# Designing a Minibinder Against 2-C-Methyl-D-erythritol 2,4-Cyclodiphosphate Synthase

The target is 2-C-methyl-D-erythritol 2,4-cyclodiphosphate synthase, from Pseudomonadota.

Target sequence: MIPGRKLFVGGIYIPSKMGPVGHSDGDSLLHALIDSLLGAAKKGDIGTLFPNNLKFKNIQSTKLLITTIKILKQNKMKIDSIDLNIILQSPNLSKYKEKIQNNLAKICGMDKTKINIKAKTTDRLGIIGKNKALACEVISVLKYEH

Starting minibinder, the first incumbent: MRVRKLFQGTYPVNGRTISLSLWILGDPNVKFPFSPQPPSESFDDDSSDSVEEAKRRILEKHHKRFLELLQ

This is the structural model for those sequences.
């Protein structure tokens, strides 16, 4: 994480002195979610479906998620549940978890009670504990609608 | 800092598909201590686990692996 950059998690701006660098919004939670859903649908991965080209350069990850949800609907798949671990030493995300949950439920078109968000630290261990990285673990359960 | 995939797996269980993805946002100049190994593992329901139990076990296993690699 680098000073002077904005941090986005789950499509929510998180005030932070540090944030990502690069051509994307750096939203690792949305990247993990999109990749999880595409994997379950057997529709490739985020890099194959949304290559870094002029069409997708600097596009917000929330728009990629919207497209992913359309793909699920076209394939008659539904999301049963989403569990998310956000592993970050700082900033504290506890006051943003409900905003993230609500935003994801809206975009995915699902009951927010089926979206479980946990914020964890590594107890200052390693690059995450030194506030040089954050990690997102997303596990989703999908079914074919019949 | 770049976002990058560390792990992905899909697991069919009792007519559902469980999908796990692990991503990290970090300084591209900092080498992570583990190589990305995306095991495509099938998790058959012969373990008699419910979907919720299988989900928990999959997440806990890979979270533990992730923490071990951070050291």
């Amino acid at each position: 994480m680098i000073p002077g950059r904005k941090l986005f998690v789950g499509g929510i701006y998180i005030p932070s002195k540090m944030g990502p660098v690069g051509h994307s919004d750096g939203d690792s939670l949305l990247h993990a979610l999109i990749d999880s859903l595409l994997g379950a649908a057997k529709k490739g991965d985020i890099g194959t479906l949304f290559p870094n080209n002029l069409k997708f350069k600097n596009i917000q990850s929330t728009k990629l998620l919207i497209t992913t949800i359309k793909i699920l609907k076209q394939n008659k798949m539904k999301i049963d549940s989403i569990d998310l671990n956000i592993i970050l030493q700082s900033p504290n995300l506890s006051k943003y978890k409900e905003k993230i949950q609500n935003n994801l439920a809206k975009i995915c078109g699902m009951d927010k009670t089926k979206i479980n968000i946990k914020a964890k630290t590594t107890d200052r261990l390693g690059i995450i504990g030194k506030n040089k990285a954050l990690a997102c673990e997303v596990i989703s359960v999908l079914k074919y609608e019949h | 800092m770049r976002v990058r995939k560390l792990f992905q797996g899909t697991y069919p269980v009792n007519g559902r598909t469980i999908s796990l993805s692990l991503w990290i946002l970090g300084d591209p100049n900092v080498k992570f201590p583990f190589s990305p190994q995306p095991p495509s593992e099938s998790f058959d329901d012969d373990s008699s686990d419910s979907v919720e139990e299988a989900k928990r076990r999959i997440l806990e296993k890979h979270h533990k692996r992730f923490l071990e690699l951070l050291q």

Every structure described here, and every stated effect on binding, comes from a structure prediction model rather than a laboratory test.

## The binder's second strand and the target's Asp83

What happens if the binder takes T17I and L25M on its second strand and K55L on its first helix? In the incumbent, Thr17 packs on the target's Ala40 and Leu25 on its Pro20 and Leu134, and both pair backbone to backbone with the target. Lys55 forms a salt bridge with the target's Asp83 and a hydrogen bond to Ser81. The predicted effect is strongly negative, and the incumbent stays. Ile17 adds a contact with Tyr144, and Met25 trades Leu134 for Gly26. Leu55 keeps only Ile139. A likely contributor is that leucine, having no charge, cannot answer Asp83.

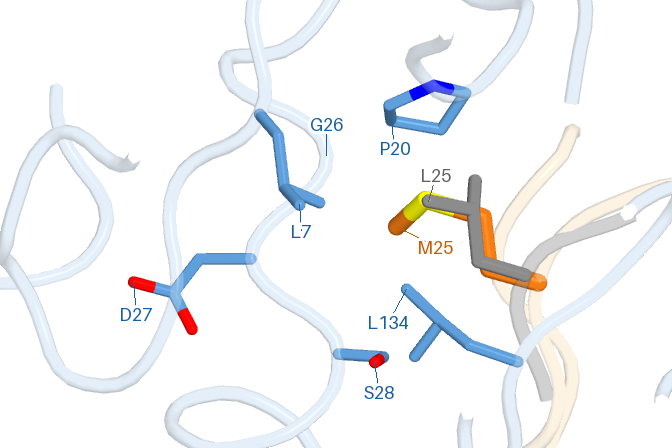
Close-up of L25M, with the old side chain in gray, the new one in orange and the target's residues, including Pro20, Gly26 and Leu134, in blue. Dashes in these pictures mark polar contacts in a single prediction; the description keeps to bonds found in a majority of the models.

Can the binder's edges and middle change together, through V3R on the first strand, S21M on the second and L70N near the end of the helix? Val3 packs on the target's Gly26, Ser28 and His31. Ser21 hydrogen-bonds to Asp35, and Leu70 packs on Thr122 and Ile128. This variant is predicted to be harmful, so the incumbent is kept. Asn70 gains hydrogen bonds to the backbone of Leu125, Ile127 and Ile128, but Met21 loses the one to Asp35, and Arg3 only grazes His31. One plausible cost is the nonpolar contact that Val3 supplied.

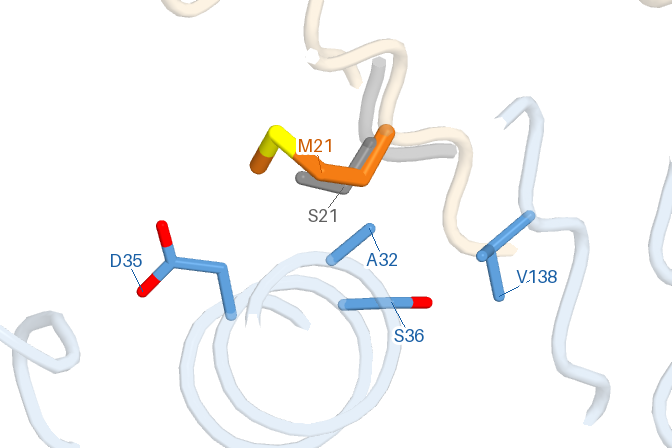
Close-up of S21M with the target's Ala32, Asp35, Ser36 and Val138.

What if three neighbors on the second strand change at once: T17I, S19A and S21T? Thr17 sits against the target's Ala40. Ser19 hydrogen-bonds with Ser36 through both backbone and side chain, and Ser21 reaches Asp35. The model again expects harm, and the incumbent does not move. Ile17 touches Ala40 and Tyr144, while Ala19 still packs on Ser36 and Ala40 without the hydrogen bonds to Ser36. Thr21 now hydrogen-bonds to the backbone of Ser36 instead of to Asp35. The strand pairing survives at all three positions, and the contacts do not show which substitution is responsible.

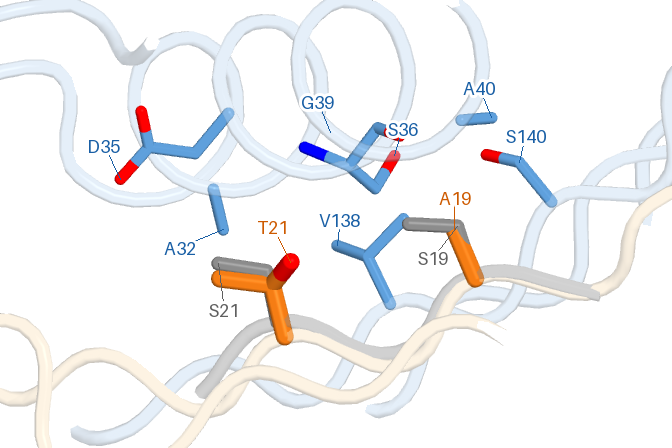
Close-up of S21T and S19A with the target's Asp35, Ser36, Ala40, Val138 and Ser140.

## Around Trp23 and the target's Asp35

How much does the large ring at position 23 matter? The next variant carries W23L, with L22F beside it and L70Q on the helix. Trp23 covers the target's His31, Ala32, Asp35 and Ile46 and hydrogen-bonds to Asp35. Leu22 rests on Glu137, and Leu70 on Thr122 and Ile128. The predicted effect is negative; the incumbent remains. Phe22 spreads over Ile87, Cys136 and Glu137, yet Leu23 reaches only His31 and Ala32, and Gln70 makes just glancing contacts. The smaller side chain at 23 probably leaves part of this surface uncovered, though the three changes came together.

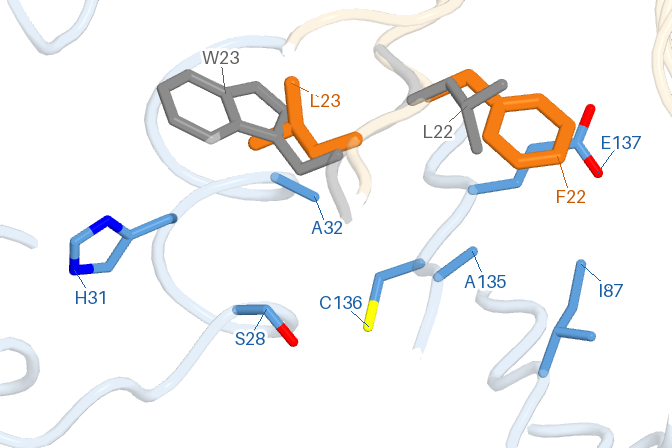
Close-up of W23L and L22F with the target's His31, Ala32, Ile87, Cys136 and Glu137.

Could position 8, on the first strand, do more? Try Q8R, with S19V on the second strand and F66L on the helix. Gln8 barely grazes the target's Asp35 and Gly39. Ser19 hydrogen-bonds with Ser36, and Phe66 packs on Ile87, Ile128 and Ala135. The predicted effect is positive, and this variant becomes the incumbent. Arg8 forms a salt bridge with Asp35 and hydrogen bonds to the backbone of Asp35 and Gly44. Val19 keeps its packing but not the Ser36 hydrogen bonds, and Leu66 now packs on Glu137 alone. The new charge pairing is a reasonable explanation, but the other two substitutions were never separated from it.

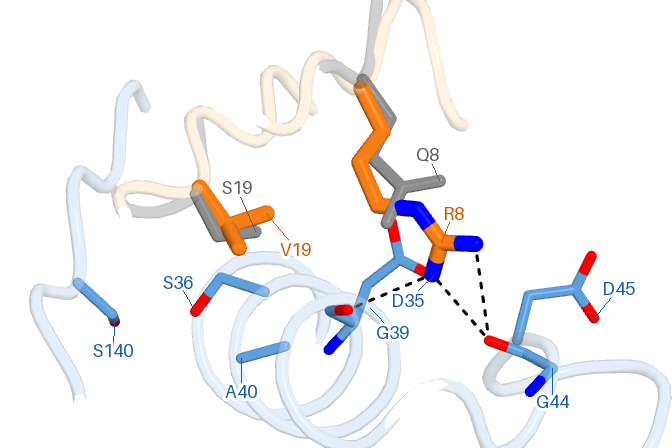
Close-up of S19V and Q8R with the target's Asp35, Ser36, Gly39, Ala40 and Gly44.

Would a different aromatic ring serve at position 23? This variant combines W23Y with L20Y on the same strand and Q71R at the binder's last residue. Trp23 still covers His31, Ala32, Asp35 and Ile46 of the target, Leu20 packs on Ile139, and Gln71 hardly touches anything. Together the changes are predicted to be harmless: neither gain nor loss, so the incumbent stays. Tyr23 keeps all four packing contacts and adds a hydrogen bond to Asp35. Tyr20 hydrogen-bonds to Glu137, while Arg71 finds no steady partner. Tyrosine, also aromatic, appears to cover the same patch.

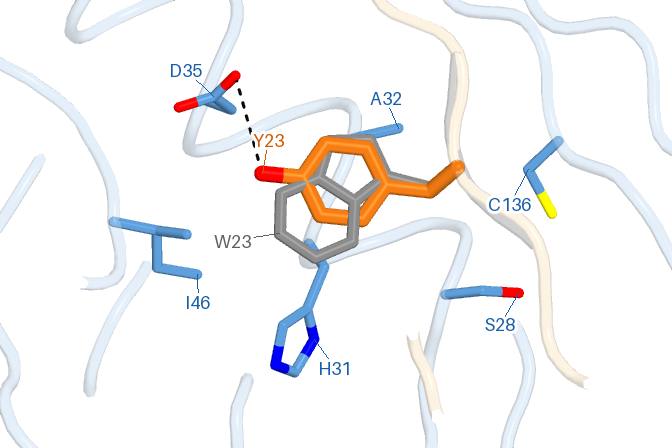
Close-up of W23Y with the target's His31, Ala32, Asp35, Ile46 and Cys136.

## The target's Glu137 and the ends of the second strand

If Glu137 is negative, should the binder send it a positive charge? Consider L20R, together with L22I and with D27S in the loop after the strand. Leu20 packs on the target's Ile139 and Leu22 on its Glu137; Asp27 pairs with Lys132, backbone to backbone. The variant is predicted to be harmful, and the incumbent holds. Arg20 does form a salt bridge with Glu137, and Ile22 retains its contact. Ser27, however, loses the pairing with Lys132. That loss may contribute, but several contacts elsewhere also fade, so the cause stays open.

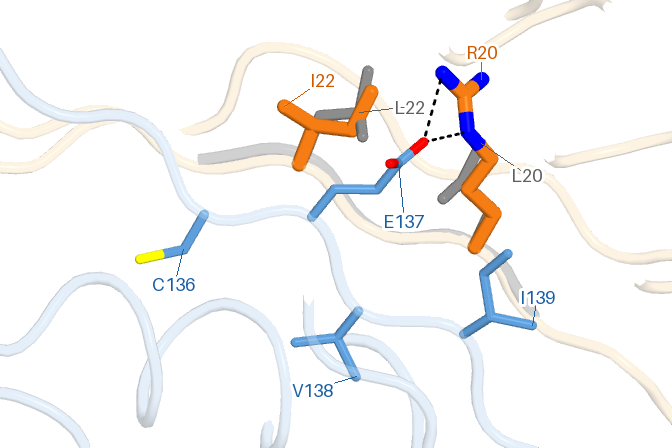
Close-up of L20R and L22I with the target's Cys136, Glu137, Val138 and Ile139.

What about moving positive charge along the strand, with R16A next to T17R, plus H63K on the helix? Arg16 pairs with the target's Asp80 and packs on Val141 and Lys143. Thr17 touches Ala40, and His63 packs on Ile87 and Glu137 with a hydrogen bond to the latter. The expected harm is large, and the incumbent is retained. Ala16 reaches only Lys143, Lys63 has no steady contact, and Arg17 lies close to the target's Lys42. Repulsion between those like charges is one likely contributor.

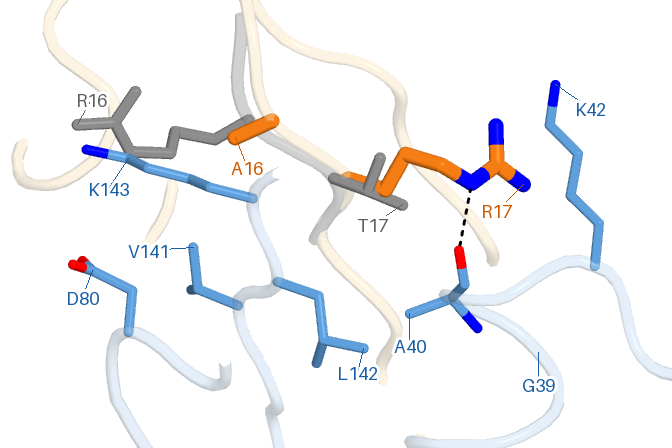
Close-up of T17R and R16A with the target's Ala40, Lys42, Asp80, Val141 and Lys143.

Can the far end of the strand accept a charged side chain? Here L25R comes with M1I at the first residue and L22H in mid-strand. Leu25 packs on the target's Pro20 and Leu134, Met1 on Lys132, and Leu22 on Glu137. The predicted effect is negative, leaving the incumbent in place. Arg25 gains a hydrogen bond to the backbone of Val21 but gives up Leu134. His22 hydrogen-bonds to Glu137, Ile1 makes only slight contact, and Val3 loses its packing altogether. A charged group is probably a poor substitute for leucine beside Leu134.

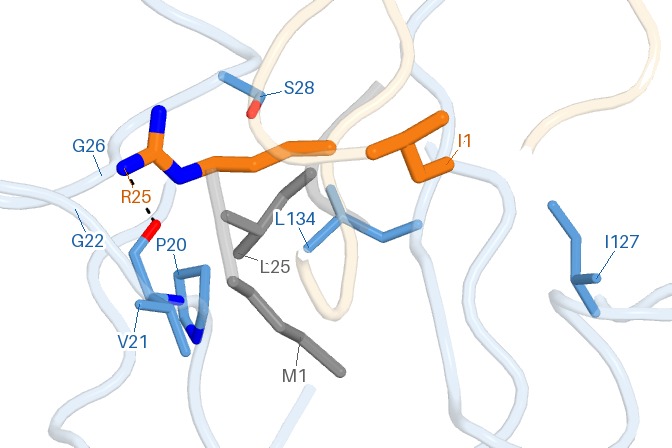
Close-up of L25R and M1I with the target's Pro20, Val21, Gly26, Ile127 and Leu134.

## The helix face and the target's Glu137

Does the helix want more aromatic surface? The question is put by H63Y and L66Y, with L70M farther along. His63 packs on the target's Ile87 and hydrogen-bonds to Glu137, Leu66 also packs on Glu137, and Leu70 sits on Ile127 and Ile128. The model calls this combination harmful, and the incumbent survives. Tyr63 loses steady contact with the target, Tyr66 shifts to Ile87, and Met70 packs on Thr122 while its backbone pairs with Gly126. Losing the polar link from His63 to Glu137 may be part of the cost.

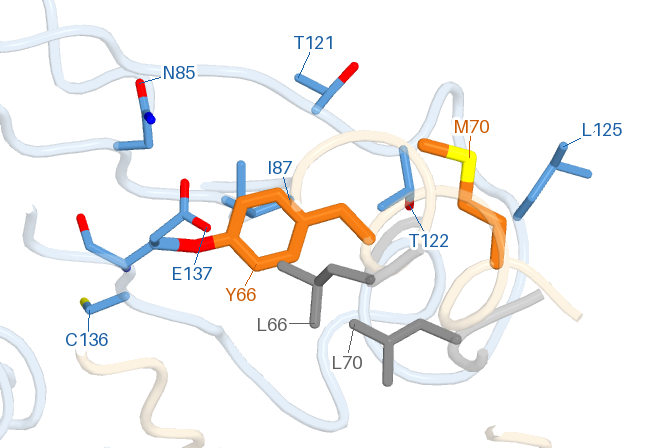
Close-up of L70M and L66Y, the old binder laid onto the new pose, with the target's Asn85, Ile87, Thr122, Leu125 and Glu137.

What if Glu137 meets a polar but uncharged side chain? This variant has L22Q on the second strand, L59M on the helix and P12R on the first strand. Leu22 and Leu59 both pack on the target's Glu137, and Pro12 has no steady contact. The substitutions are predicted to be helpful together, and the variant becomes the new incumbent. Gln22 keeps the packing and adds a hydrogen bond to Glu137; Met59 touches Ile139 as well as Glu137. Arg12 still contacts nothing steadily. Glutamine's polarity suits a carboxylate, which may explain some of the gain.

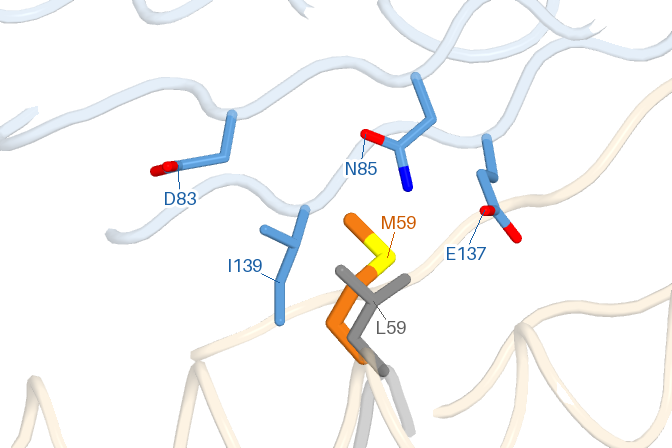
Close-up of L59M with the target's Asp83, Asn85, Glu137 and Ile139.

Will small nonpolar adjustments pass unnoticed? Take I18V and L25M on the second strand, and Q71F at the end of the chain. Ile18 packs on the target's Val141, Leu25 on Pro20 and Leu134, and Gln71 barely meets Gly126. The predicted effect is negative, so nothing is carried forward. Yet Val18 touches both Ile139 and Val141, Met25 keeps every contact leucine had, and Phe71 gains Leu125. Met1 loses Lys132 and Leu70 its backbone pairing with Ile127, but these contacts do not clearly explain the result.

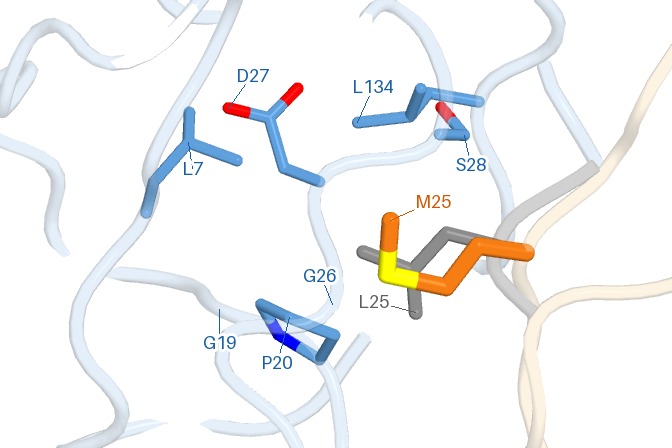
Close-up of L25M with the target's Pro20, Gly26, Asp27, Ser28 and Leu134.

## The target's acidic residues: Asp35, Asp80 and Asp83

Is Arg8 replaceable by a ring? R8Y is tried with S21V on the second strand and L66F on the helix. Arg8 holds the target's Asp35 by a salt bridge and hydrogen-bonds to the backbone of Asp35 and Gly44. Ser21 also hydrogen-bonds to Asp35, while Leu66 has only faint contacts. A large negative effect is predicted, and the incumbent is unchanged. Phe66 packs well on Ile87, Ala135 and Glu137, but Tyr8 touches only Gly39, and Val21 has no hydrogen bond to Asp35. Neutral tyrosine cannot replace arginine's charge, a likely part of the loss.

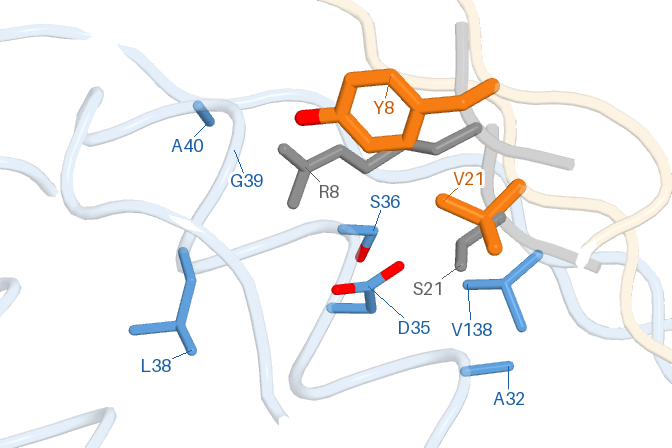
Close-up of S21V and R8Y with the target's Ala32, Asp35, Ser36, Gly39 and Val138.

Does R8Y fare differently in other company, here G15E in a loop and H63E on the helix? Arg8 has the same grip on Asp35 and Gly44, Gly15 scarcely meets the target's Lys143, and His63 bonds to Glu137 and packs on Ile87. Once more the variant is predicted to be very harmful, and the incumbent stays. Tyr8 packs on Asp35 and Gly39 without a salt bridge. Glu63 gains one with Lys120 and a hydrogen bond to Asn85, but it sits close to Glu137. Missing positive charge at position 8 again fits the result, without proving it.

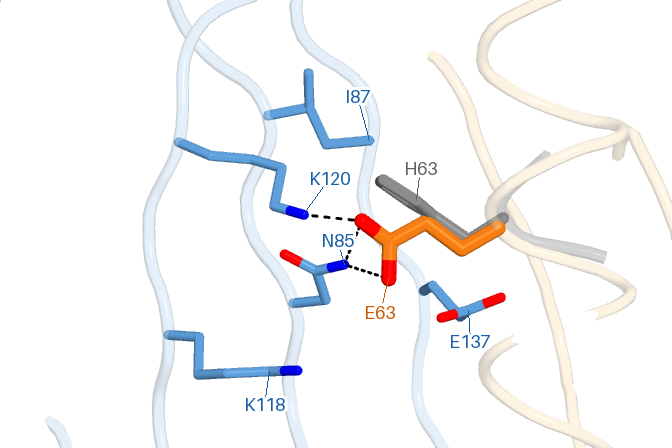
Close-up of H63E with the target's Asn85, Ile87, Lys120 and Glu137.

Must position 16 be charged, and must position 21 be polar? The variant has R16F and S21A on the second strand and D49E at a loop residue that touches nothing. Arg16 pairs with the target's Asp80 and packs on Val141 and Lys143; Ser21 hydrogen-bonds to Asp35. The set is predicted to be harmless, with no real change, and the incumbent is kept. Phe16 packs on Asp80, Val141 and Lys143. Ala21 still packs on Ala32 and Ser36, and Trp23 picks up a hydrogen bond to Asp35. Phenylalanine's bulk may make up for the lost charge pairing.

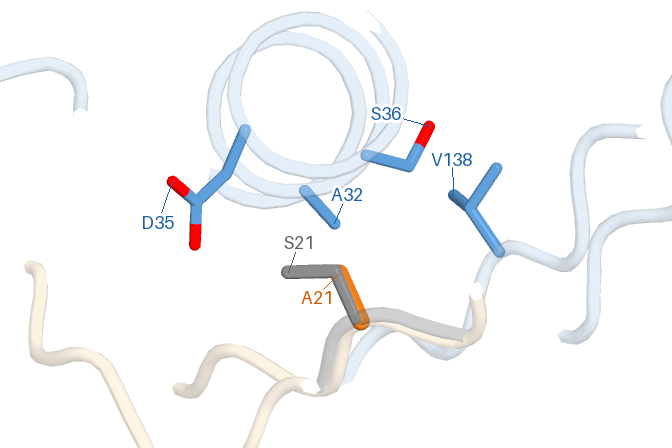
Close-up of S21A with the target's Ala32, Asp35, Ser36 and Val138.

Can an aromatic ring stand in for Lys55? K55F is joined by L25V on the strand and L70Q near the helix end. Lys55 bridges to the target's Asp83 and hydrogen-bonds to Ser81, Leu25 packs on Pro20 and Leu134, and Leu70 on Ile128. The variant is predicted to be harmful, and the incumbent stands. Val25 keeps its contacts and adds Ser28. Gln70 gains hydrogen bonds to the backbone of Leu125, Ile127 and Ile128. Phe55 packs on Asp83 and Ile139 but, being uncharged, cannot form the salt bridge, which may well outweigh those gains.

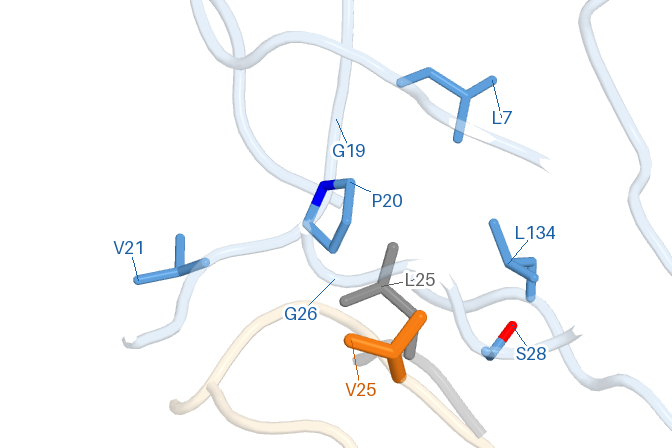
Close-up of L25V with the target's Pro20, Val21, Gly26, Ser28 and Leu134.

The best design overall is therefore the variant that brought in P12R, L22Q and L59M on top of Q8R, S19V and F66L.

Final design: MRVRKLFRGTYRVNGRTIVLSQWILGDPNVKFPFSPQPPSESFDDDSSDSVEEAKRRIMEKHHKRLLELLQ

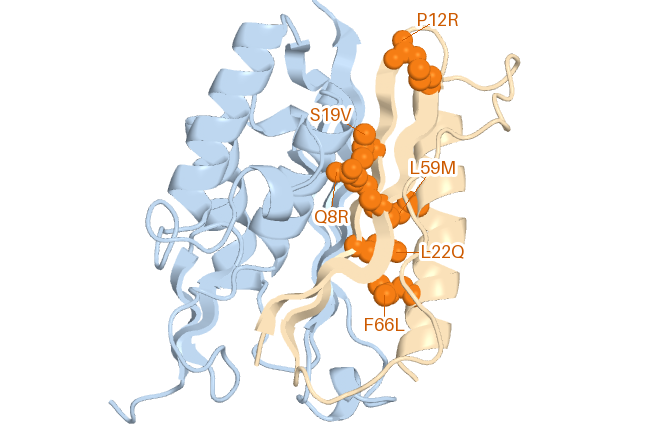
The whole final complex, with the target in pale blue, the binder in pale orange and the side chains that differ from the start as orange spheres.

## What this target wants from a binder

The predictions favor a binder strand, residues 17 to 25, that pairs with the target's backbone, backed by a helix. Charge matters around it. Position 8 favors arginine facing Asp35, and position 55 favors lysine facing Asp83; each uncharged replacement at 55, and tyrosine at 8, came in a variant predicted to be harmful. Position 16 seems to need reach more than charge, since phenylalanine was tolerated, while alanine appeared in a very poor combination.

Position 23 favors a broad aromatic ring, either tryptophan or tyrosine. Position 22 can use glutamine to meet Glu137, although histidine made a similar bond in a losing variant. Histidine looks best kept at 63: lysine, tyrosine and glutamate all came in losing sets. Position 21 tolerates alanine, whereas methionine, threonine and valine appeared only in losing sets. Position 19 accepts valine.

Leucine remains the safer choice at 25 and 70, and threonine at 17, but every replacement there came with others, so the evidence is indirect. Avoid placing positive charge near Lys42, removing it near Asp35 or Asp83, or trusting a new hydrogen bond to repay contacts lost elsewhere.